# Fitting an antibody to a charged and greasy surface

This site on a Roadblock/LAMTOR2 domain-containing protein from Candidatus Poseidoniales mixes oily side chains with arginines, lysines and acids. An antibody Fv has to cover the grease without stranding the charges beside it.

Target: MRANAYSPPTSPRNVIERLMRPLVSLDDVISLTVFEHDGFVIYQSENNSNHTAHQLGRWIELLSTVADTKNLTLVLENGHIILRKEKKFNVVLDLTRQANLGRARQTLEDCINELL

Starting design: VH: DVQLQESGPSLVKPSQTLSLTCSVTGDSITSDYWSWIRKFPGNRLEYMGYVEQKGPNYYNPSLKSRISITRDTSKNQYYLDLNSVTTEDTATYYCANTSKFYWGQGTLVTVSA VL: DIVLTQSPATLSVTPGNSVSLSCRASQSVRFILHWYQQKSHESPRLLIKFEDTRHSGIPSRFSGSGSGTDFTLSINSVETEDFGMYFCQQDFSDPPTFGGGTKLEIK

Computed backbone of the complex, before any changes:
């Protein structure tokens, strides 16, 4: 089979991708991954090798270590990470070092509220 | 509060282009995705496609060469054009936003000689 | 395309009795499965989103269950306003697809 002469646009939408679009559109956002508690990826905004099945398992373990929290923000050398735990899925949000964390958190909250 | 209303002809001849308008009030079509869905006789529903502001349109591959969805943000309206219709395109056409679960009331379009 | 098969095609019930409507997907749609009601000459009305989450304003007699490929809409103590068509819809993979519907009618 020859290489595909066309590339369809970004992966087909599902309601999760559509509702998360405002968050993905922020300049501060490097990537967004939505995955289930077993590590199944529902949506990923970009090809992002940092969110392999192994890394997603580590995020799941971290969220269980900080029981009762729905949000966890990590401040790292290369940027920030916001983890959000919901009933049916988790969100990992990678942010630039200079990100406006308040805006990112509020936008995430708004997107989740639209979903629920 | 949000309302979607379809308008356009109820009868279209084979080989012509079916053109419909969706008028949206209570929300802006410049945010999110805005879709067309149709229901055939016999209760089969088909997702046709969507328009959004910052990305390419999506069209169901079953309709890809015949369908066009466009918009006019100044009127807060979006449009369906379905080319080269046949009697098999007879259906009730809905405009919809399936991420927020808004639906118009639907408009029956009959394709008949 | 992901095919959603609804059964039965028609379900006759006496008001006050409870029913279950089935939706089976040709491949897993995880939890991204919605249920709609459509009465004659009306647009679809969302009942249950994301497998089991009742939409705002929907009576508690409606509930959803299942996951993956097998989903059920349950209606406890059917009321006369509940008669009509019921559709499941997946929005997990493009194109979104709908089941063929179950007609709920008075016995």
């Amino acid at each position: 089979m020859r290489a595909n002469a066309y590339s369809p646009p970004t992966s087909p939408r599902n309601v999760i991708e559509r509702l998360m679009r405002p968050l993905v559109s922020l300049d501060d956002v490097i990537s967004l991954t939505v995955f289930e508690h077993d590590g199944f990826v529902i949506y990923q905004s970009e090809n992002n090798s940092n969110h392999t099945a192994h890394q997603l398992g580590r995020w799941i373990e971290l969220l269980s270590t900080v029981a009762d929290t729905k949000n966890l923000t990590l401040v790292l050398e290369n940027g920030h990470i916001i983890l959000r735990k919901e009933k049916k899925f988790n969100v990992v949000l990678d942010l630039t070092r200079q990100a406006n964390l308040g805006r990112a958190r509020q936008t995430l909250e708004d997107c989740i509220n639209e979903l629920l | 509060d949000v309302q979607l209303q379809e308008s356009g002809p109820s009868l279209v001849k084979p080989s012509q282009t079916l053109s419909l308008t969706c008028s949206v009030t209570g929300d802006s079509i410049t945010s999110d995705y805005w879709s067309w869905i149709r229901k055939f006789p016999g209760n089969r529903l088909e997702y046709m496609g969507y328009v959004e502001q910052k990305g390419p349109n999506y069209y169901n591959p079953s309709l890809k060469s015949r369908i066009s969805i466009t918009r006019d943000t100044s009127k807060n309206q979006y449009y369906l054009d379905l080319n080269s219709v046949t009697t098999e395109d007879t259906a009730t056409y809905y405009c919809a936003n399936t991420s927020k679960f808004y639906w118009g009331q639907g408009t029956l379009v009959t394709v008949s000689a | 395309d992901i095919v959603l098969t609804q059964s039965p095609a028609t379900l006759s019930v006496t008001p006050g009795n409870s029913v279950s409507l089935s939706c089976r997907a040709s491949q897993s749609v995880r939890f991204i499965l919605h249920w709609y009601q459509q009465k004659s000459h009306e647009s679809p009305r969302l009942l249950i989103k994301f497998e089991d989450t009742r939409h705002s304003g929907i009576p508690s007699r409606f509930s959803g269950s299942g996951s993956g490929t097998d989903f059920t809409l349950s209606i406890n103590s059917v009321e006369t306003e509940d008669f009509g068509m019921y559709f499941c819809q997946q929005d997990f993979s493009d194109p979104p697809t709908f089941g063929g519907g179950t007609k709920l009618e008075i016995k």

All structures and binding effects here come from computer prediction, not experiment. Numbering is sequential along each chain. Antibody residues are marked heavy or light, and unmarked ones belong to the target.

## 1. Can lysine stand in for arginine?

Light R30K swaps a CDR-L1 arginine that forms salt bridges with E36 and D38 and rests against F40. Predicted affinity falls sharply, and no reliable pose emerges. Arginine's broad, flat tip probably serves both acids and the ring in a way lysine cannot.

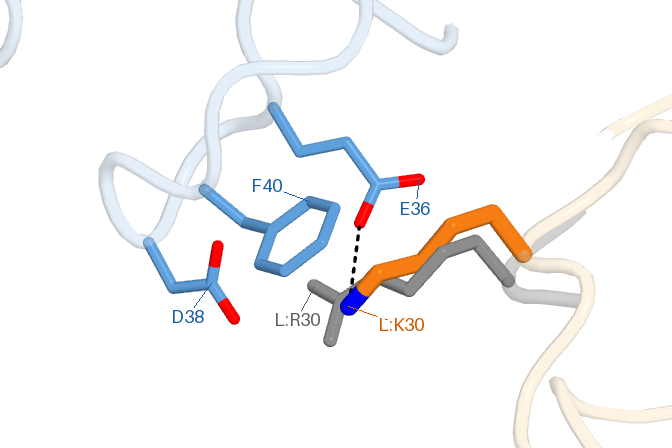
Light R30K near E36, D38 and F40, with the old side chain gray, the new one orange and the target blue. Dashes in these pictures mark polar contacts in a single prediction; some don't hold up in repeat predictions, and the text doesn't count them.

## 2. What does a longer acid do in CDR-L3?

Light D94E extends a residue that lies against R13 and hydrogen-bonds to its backbone. The swap is predicted to boost binding and becomes the running best. Glutamate keeps the packing but loses the hydrogen bond, so the contacts leave the gain unexplained.

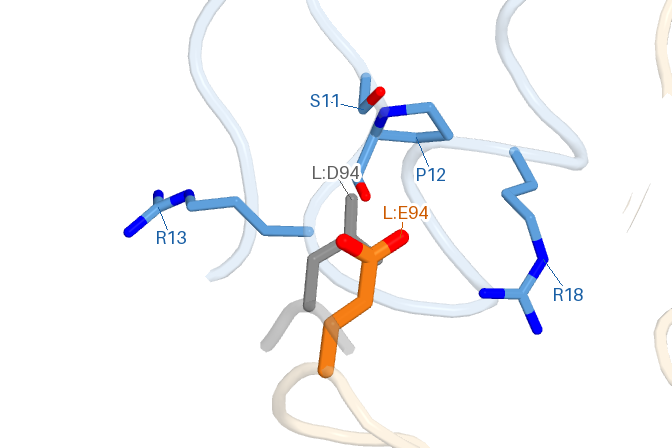
Light D94E near R13 and R18.

## 3. Does a bigger ring suit CDR-H1?

Heavy Y33W replaces a tyrosine that touches R18 and hydrogen-bonds to R21. Predicted affinity holds level, and tyrosine stays. In a shifted pose, tryptophan meets V15, R18 and L19, but the R21 bond goes, as do heavy S99's contacts with R18 and L19. The changes seem to cancel.

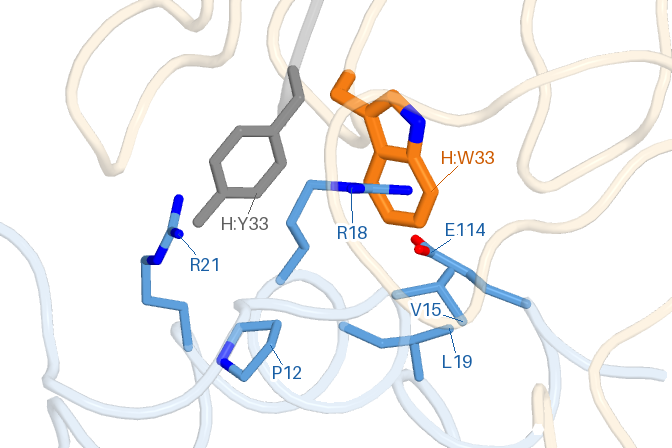
Heavy Y33W near V15, R18, L19 and R21.

## 4. Can a small polar residue face F40?

Light F92S removes a CDR-L3 ring that packs against F40. The result is a predicted loss. Serine only grazes R13 and N14, suggesting that the contact between rings matters.

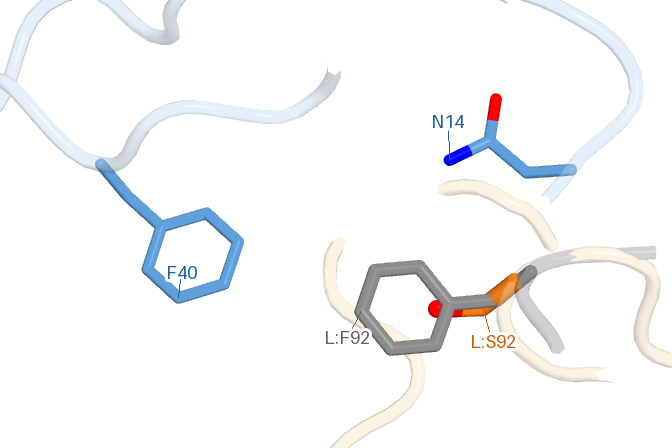
Light F92S near N14 and F40.

## 5. What if an acid moves between chains?

Heavy Y33D comes with light D91N. The tyrosine touches R18 and R21, while the aspartate pairs with R18, packs on V15 and makes a backbone hydrogen bond to it.

Predicted affinity rises, and both swaps join the running best. The pose shifts, with heavy D33 bridging R18 and R21 and light N91 retaining the V15 contacts. An acid placed between arginines plausibly helps, though neither swap is tested alone.

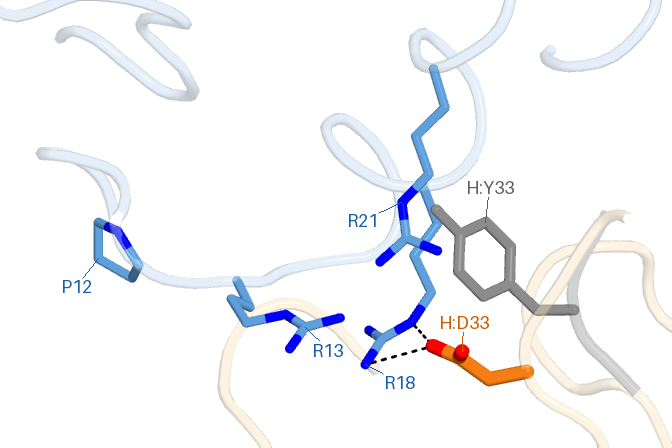
Heavy Y33D near R13, R18 and R21.

## 6. How do two tyrosines and a lysine fare?

Heavy D33Y, light R30K and light D52Y alter the salt-bridge partners of R18 and R21, of E36 and D38, and of K88, respectively. The predicted loss is large, with no trustworthy pose. Light R30K does similar damage alone, so the tyrosines cannot be judged.

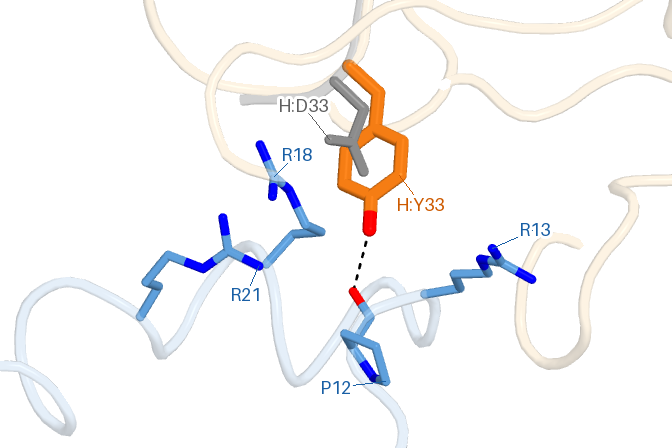
Heavy D33Y near R13, R18 and R21.

## 7. Can neutral side chains replace charged ones?

Heavy D33W and light R30L replace the bridges to R18, R21, E36 and D38, while heavy K100N changes a lysine lying against E114.

Together they are predicted to diminish binding greatly. The pose moves: tryptophan meets R13, asparagine hydrogen-bonds to R18, and leucine keeps only F40. Losing salt bridges on both chains is the likely cost.

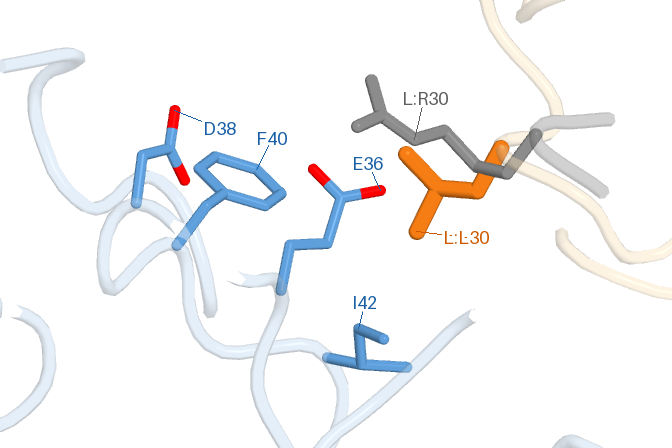
Light R30L near E36, D38 and F40.

## 8. What about changing two light loops together?

Light R30K returns with light F31L and light E94Y. Besides the arginine's bridges, this involves a ring against E36, I42 and K88, and a glutamate that touches R13 and now pairs with R18.

Predicted affinity plunges, and the model finds no convincing arrangement. Light R30K could again account for that, obscuring the other swaps.

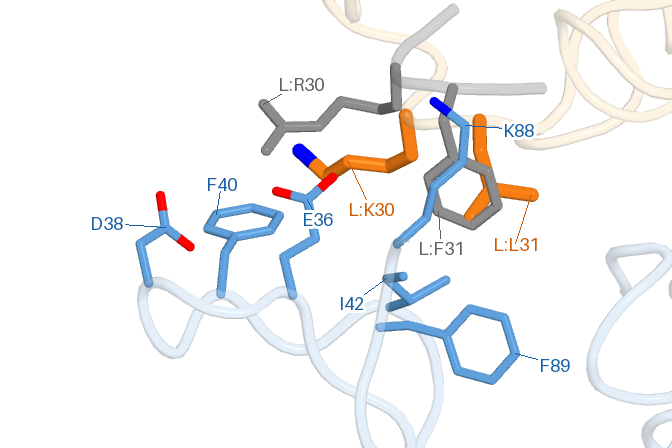
Light R30K and F31L near E36, D38, F40, I42 and K88.

## 9. Would an acid suit light position 92?

Light F92E puts a charge in place of the ring touching F40. A large predicted loss follows. Glutamate merely brushes R13 and N14, apparently giving up the packing without earning a salt bridge.

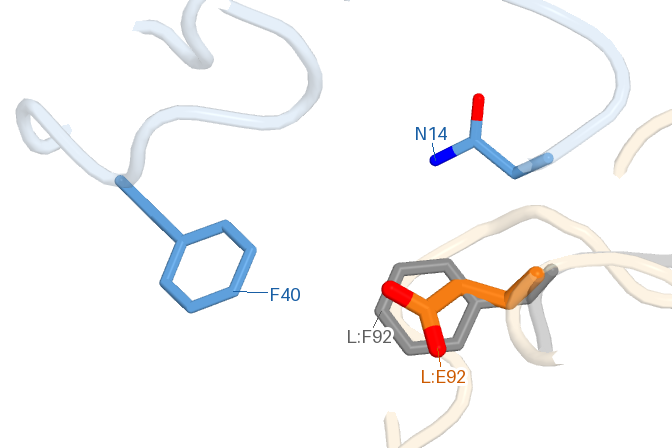
Light F92E near N14 and F40.

## 10. Can CDR-L3 turn more positive?

Light N91R and light E94Q change the asparagine holding V15 and the acid contacting R13 and R18. Predicted affinity drops steeply. Packing on V15 and R13 survives, but the salt bridge and backbone hydrogen bond vanish. The new arginine also sits close to R18, where it is probably repelled.

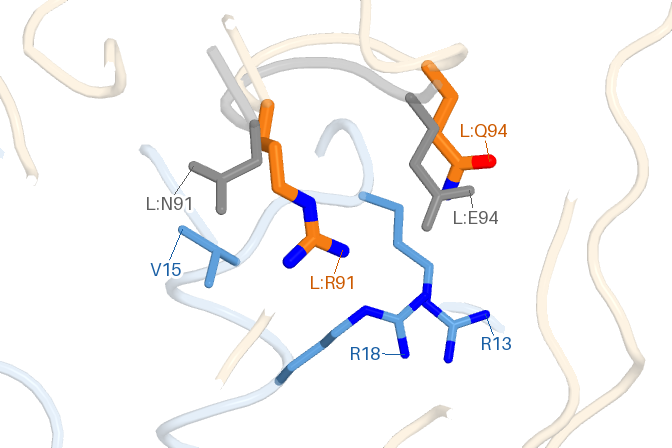
Light N91R and E94Q near R13, V15 and R18.

## 11. How much do a methyl and a hydroxyl matter?

Light I32V trims a residue skimming V15, I16 and I42, and light F92Y adds a hydroxyl to F40's partner. The pair is predicted to diminish binding. Valine just grazes V15, tyrosine barely reaches F40, and light E51 loses its bridge to K88. Looser packing may be responsible, but either swap could cause it.

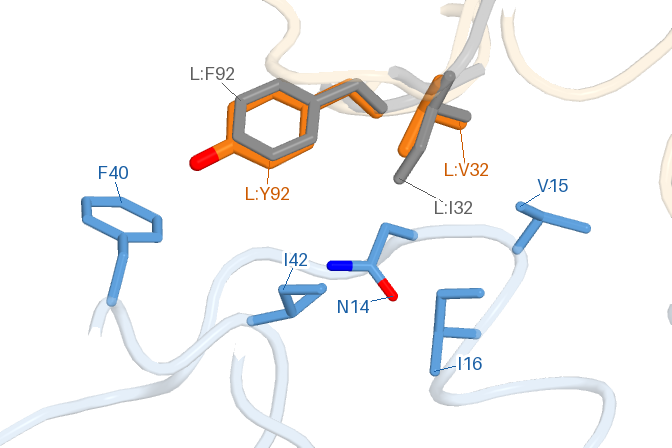
Light F92Y and I32V near V15, I16, F40 and I42.

## 12. Is there room for more aromatics?

Light I32Y enlarges that same lightly touching isoleucine, and light D52W replaces an acid paired with K88. Predicted affinity falls a long way, leaving no dependable pose. Crowding or the missing charge could be to blame.

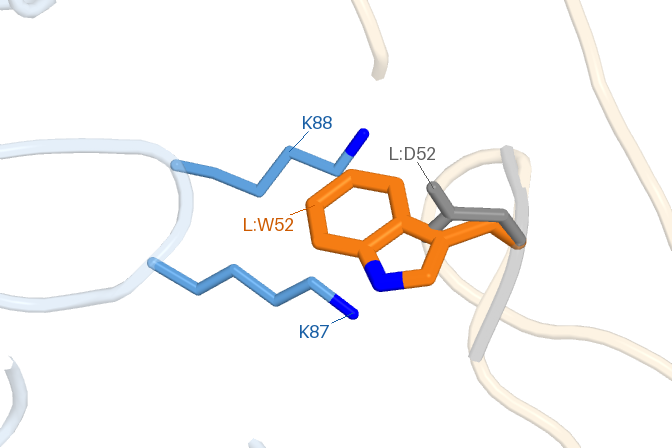
Light D52W near K87 and K88, with the variant laid onto the earlier design's pose.

## 13. What does leucine do alone at light position 31?

Light F31L now changes only the ring against E36, I42 and K88. It brings a large predicted loss. Leucine still touches E36 and K88 but misses I42, so the ring's reach appears important.

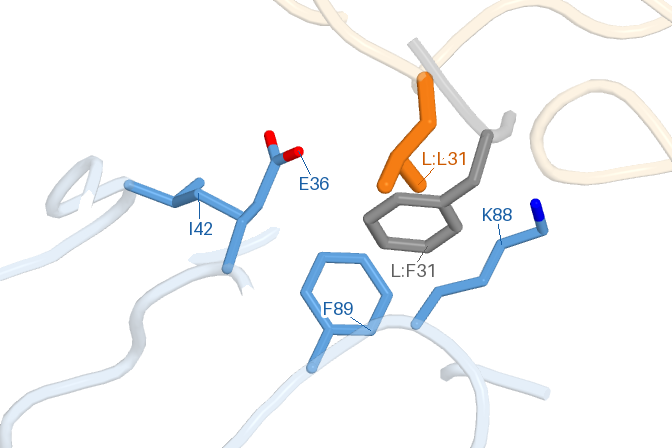
Light F31L near E36, I42 and K88.

## 14. Can the heavy loops take more bulk?

Heavy Q53H changes a residue with no steady contact. With it come heavy S99T and heavy K100Y in CDR-H3, where the old side chains touch R18 and E114, respectively.

Predicted affinity rises, and all three enter the running best. Threonine packs against V15, R18 and L19, tyrosine covers L19 and E114, and histidine makes no lasting contact. Elsewhere, heavy D33 gains a bridge to R13 and light I32 settles on I16, although light E51's bridge to K88 and light K49's packing on L116 are lost. Better coverage of the oily helix face is a plausible cause, but no swap is isolated.

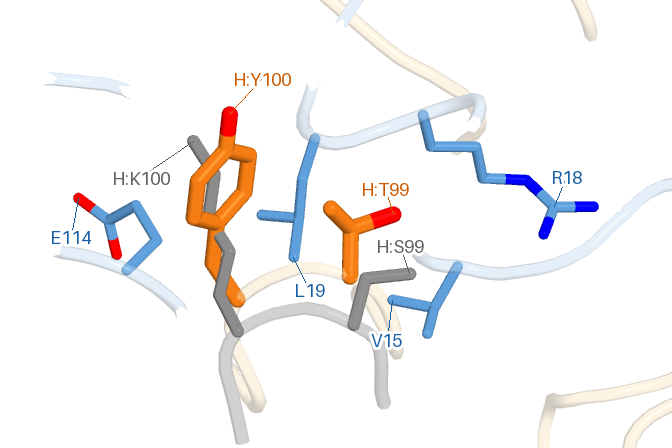
Heavy S99T and K100Y near V15, R18, L19 and E114.

## 15. Do residues outside the contact surface matter?

Light R54L and light P96V replace residues with no steady hold on the target. Predicted affinity is essentially unchanged, and neither is kept. The replacements make no lasting contacts either, which likely explains it.

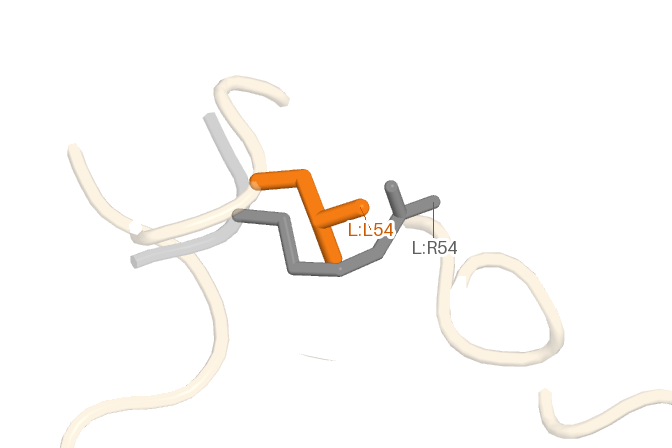
Light R54L, with no target residue close enough to draw.

## 16. What happens with threonine and arginine in CDR-L3?

Light F92T replaces the ring on F40, and light E94R reverses the charge beside R13 and R18. The predicted loss is severe, and no credible pose remains. Lost packing and repulsion between arginines may both contribute.

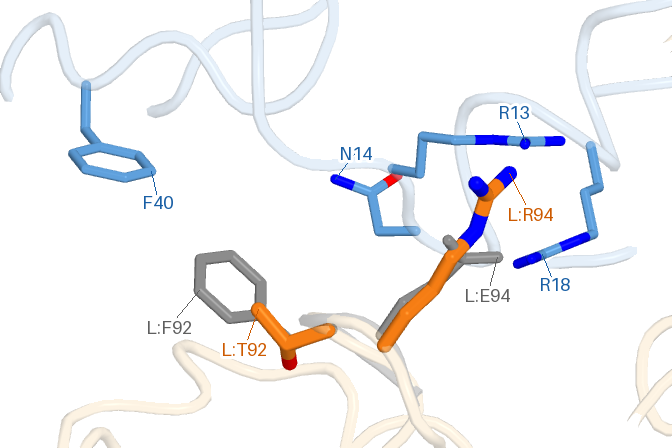
Light E94R and F92T near R13, R18 and F40, with the variant laid onto the earlier design's pose.

## What this target wants

The best design overall comes from step 14, with a confidently modelled interface and far higher predicted affinity than the start. It carries heavy Y33D, Q53H, S99T and K100Y, plus light D91N and D94E.

Final design: VH: DVQLQESGPSLVKPSQTLSLTCSVTGDSITSDDWSWIRKFPGNRLEYMGYVEHKGPNYYNPSLKSRISITRDTSKNQYYLDLNSVTTEDTATYYCANTTYFYWGQGTLVTVSA VL: DIVLTQSPATLSVTPGNSVSLSCRASQSVRFILHWYQQKSHESPRLLIKFEDTRHSGIPSRFSGSGSGTDFTLSINSVETEDFGMYFCQQNFSEPPTFGGGTKLEIK

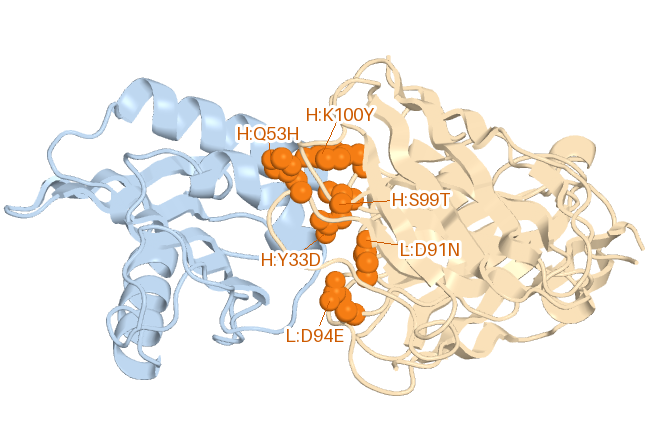
The final complex, with the target pale blue, the binder pale orange and changed side chains as orange spheres.

The predictions favor acids facing the target's positive charges: heavy D33, heavy E52 and light E94 around R13, R18 and R21, and light D52 at K88. Opposite E36 and D38, they favor arginine specifically at light 30.

For the oily surfaces, they favor phenylalanine at light 31 against I42 and at light 92 against F40. Heavy T99 and Y100, with light I32, F50 and N91, cover the helix face of V15, I16 and L19.

On this evidence, avoid lysine at light 30, leucine at light 31 and polar replacements at light 92. Combinations that remove salt bridges or bring positive charge toward R18 also carry large predicted losses.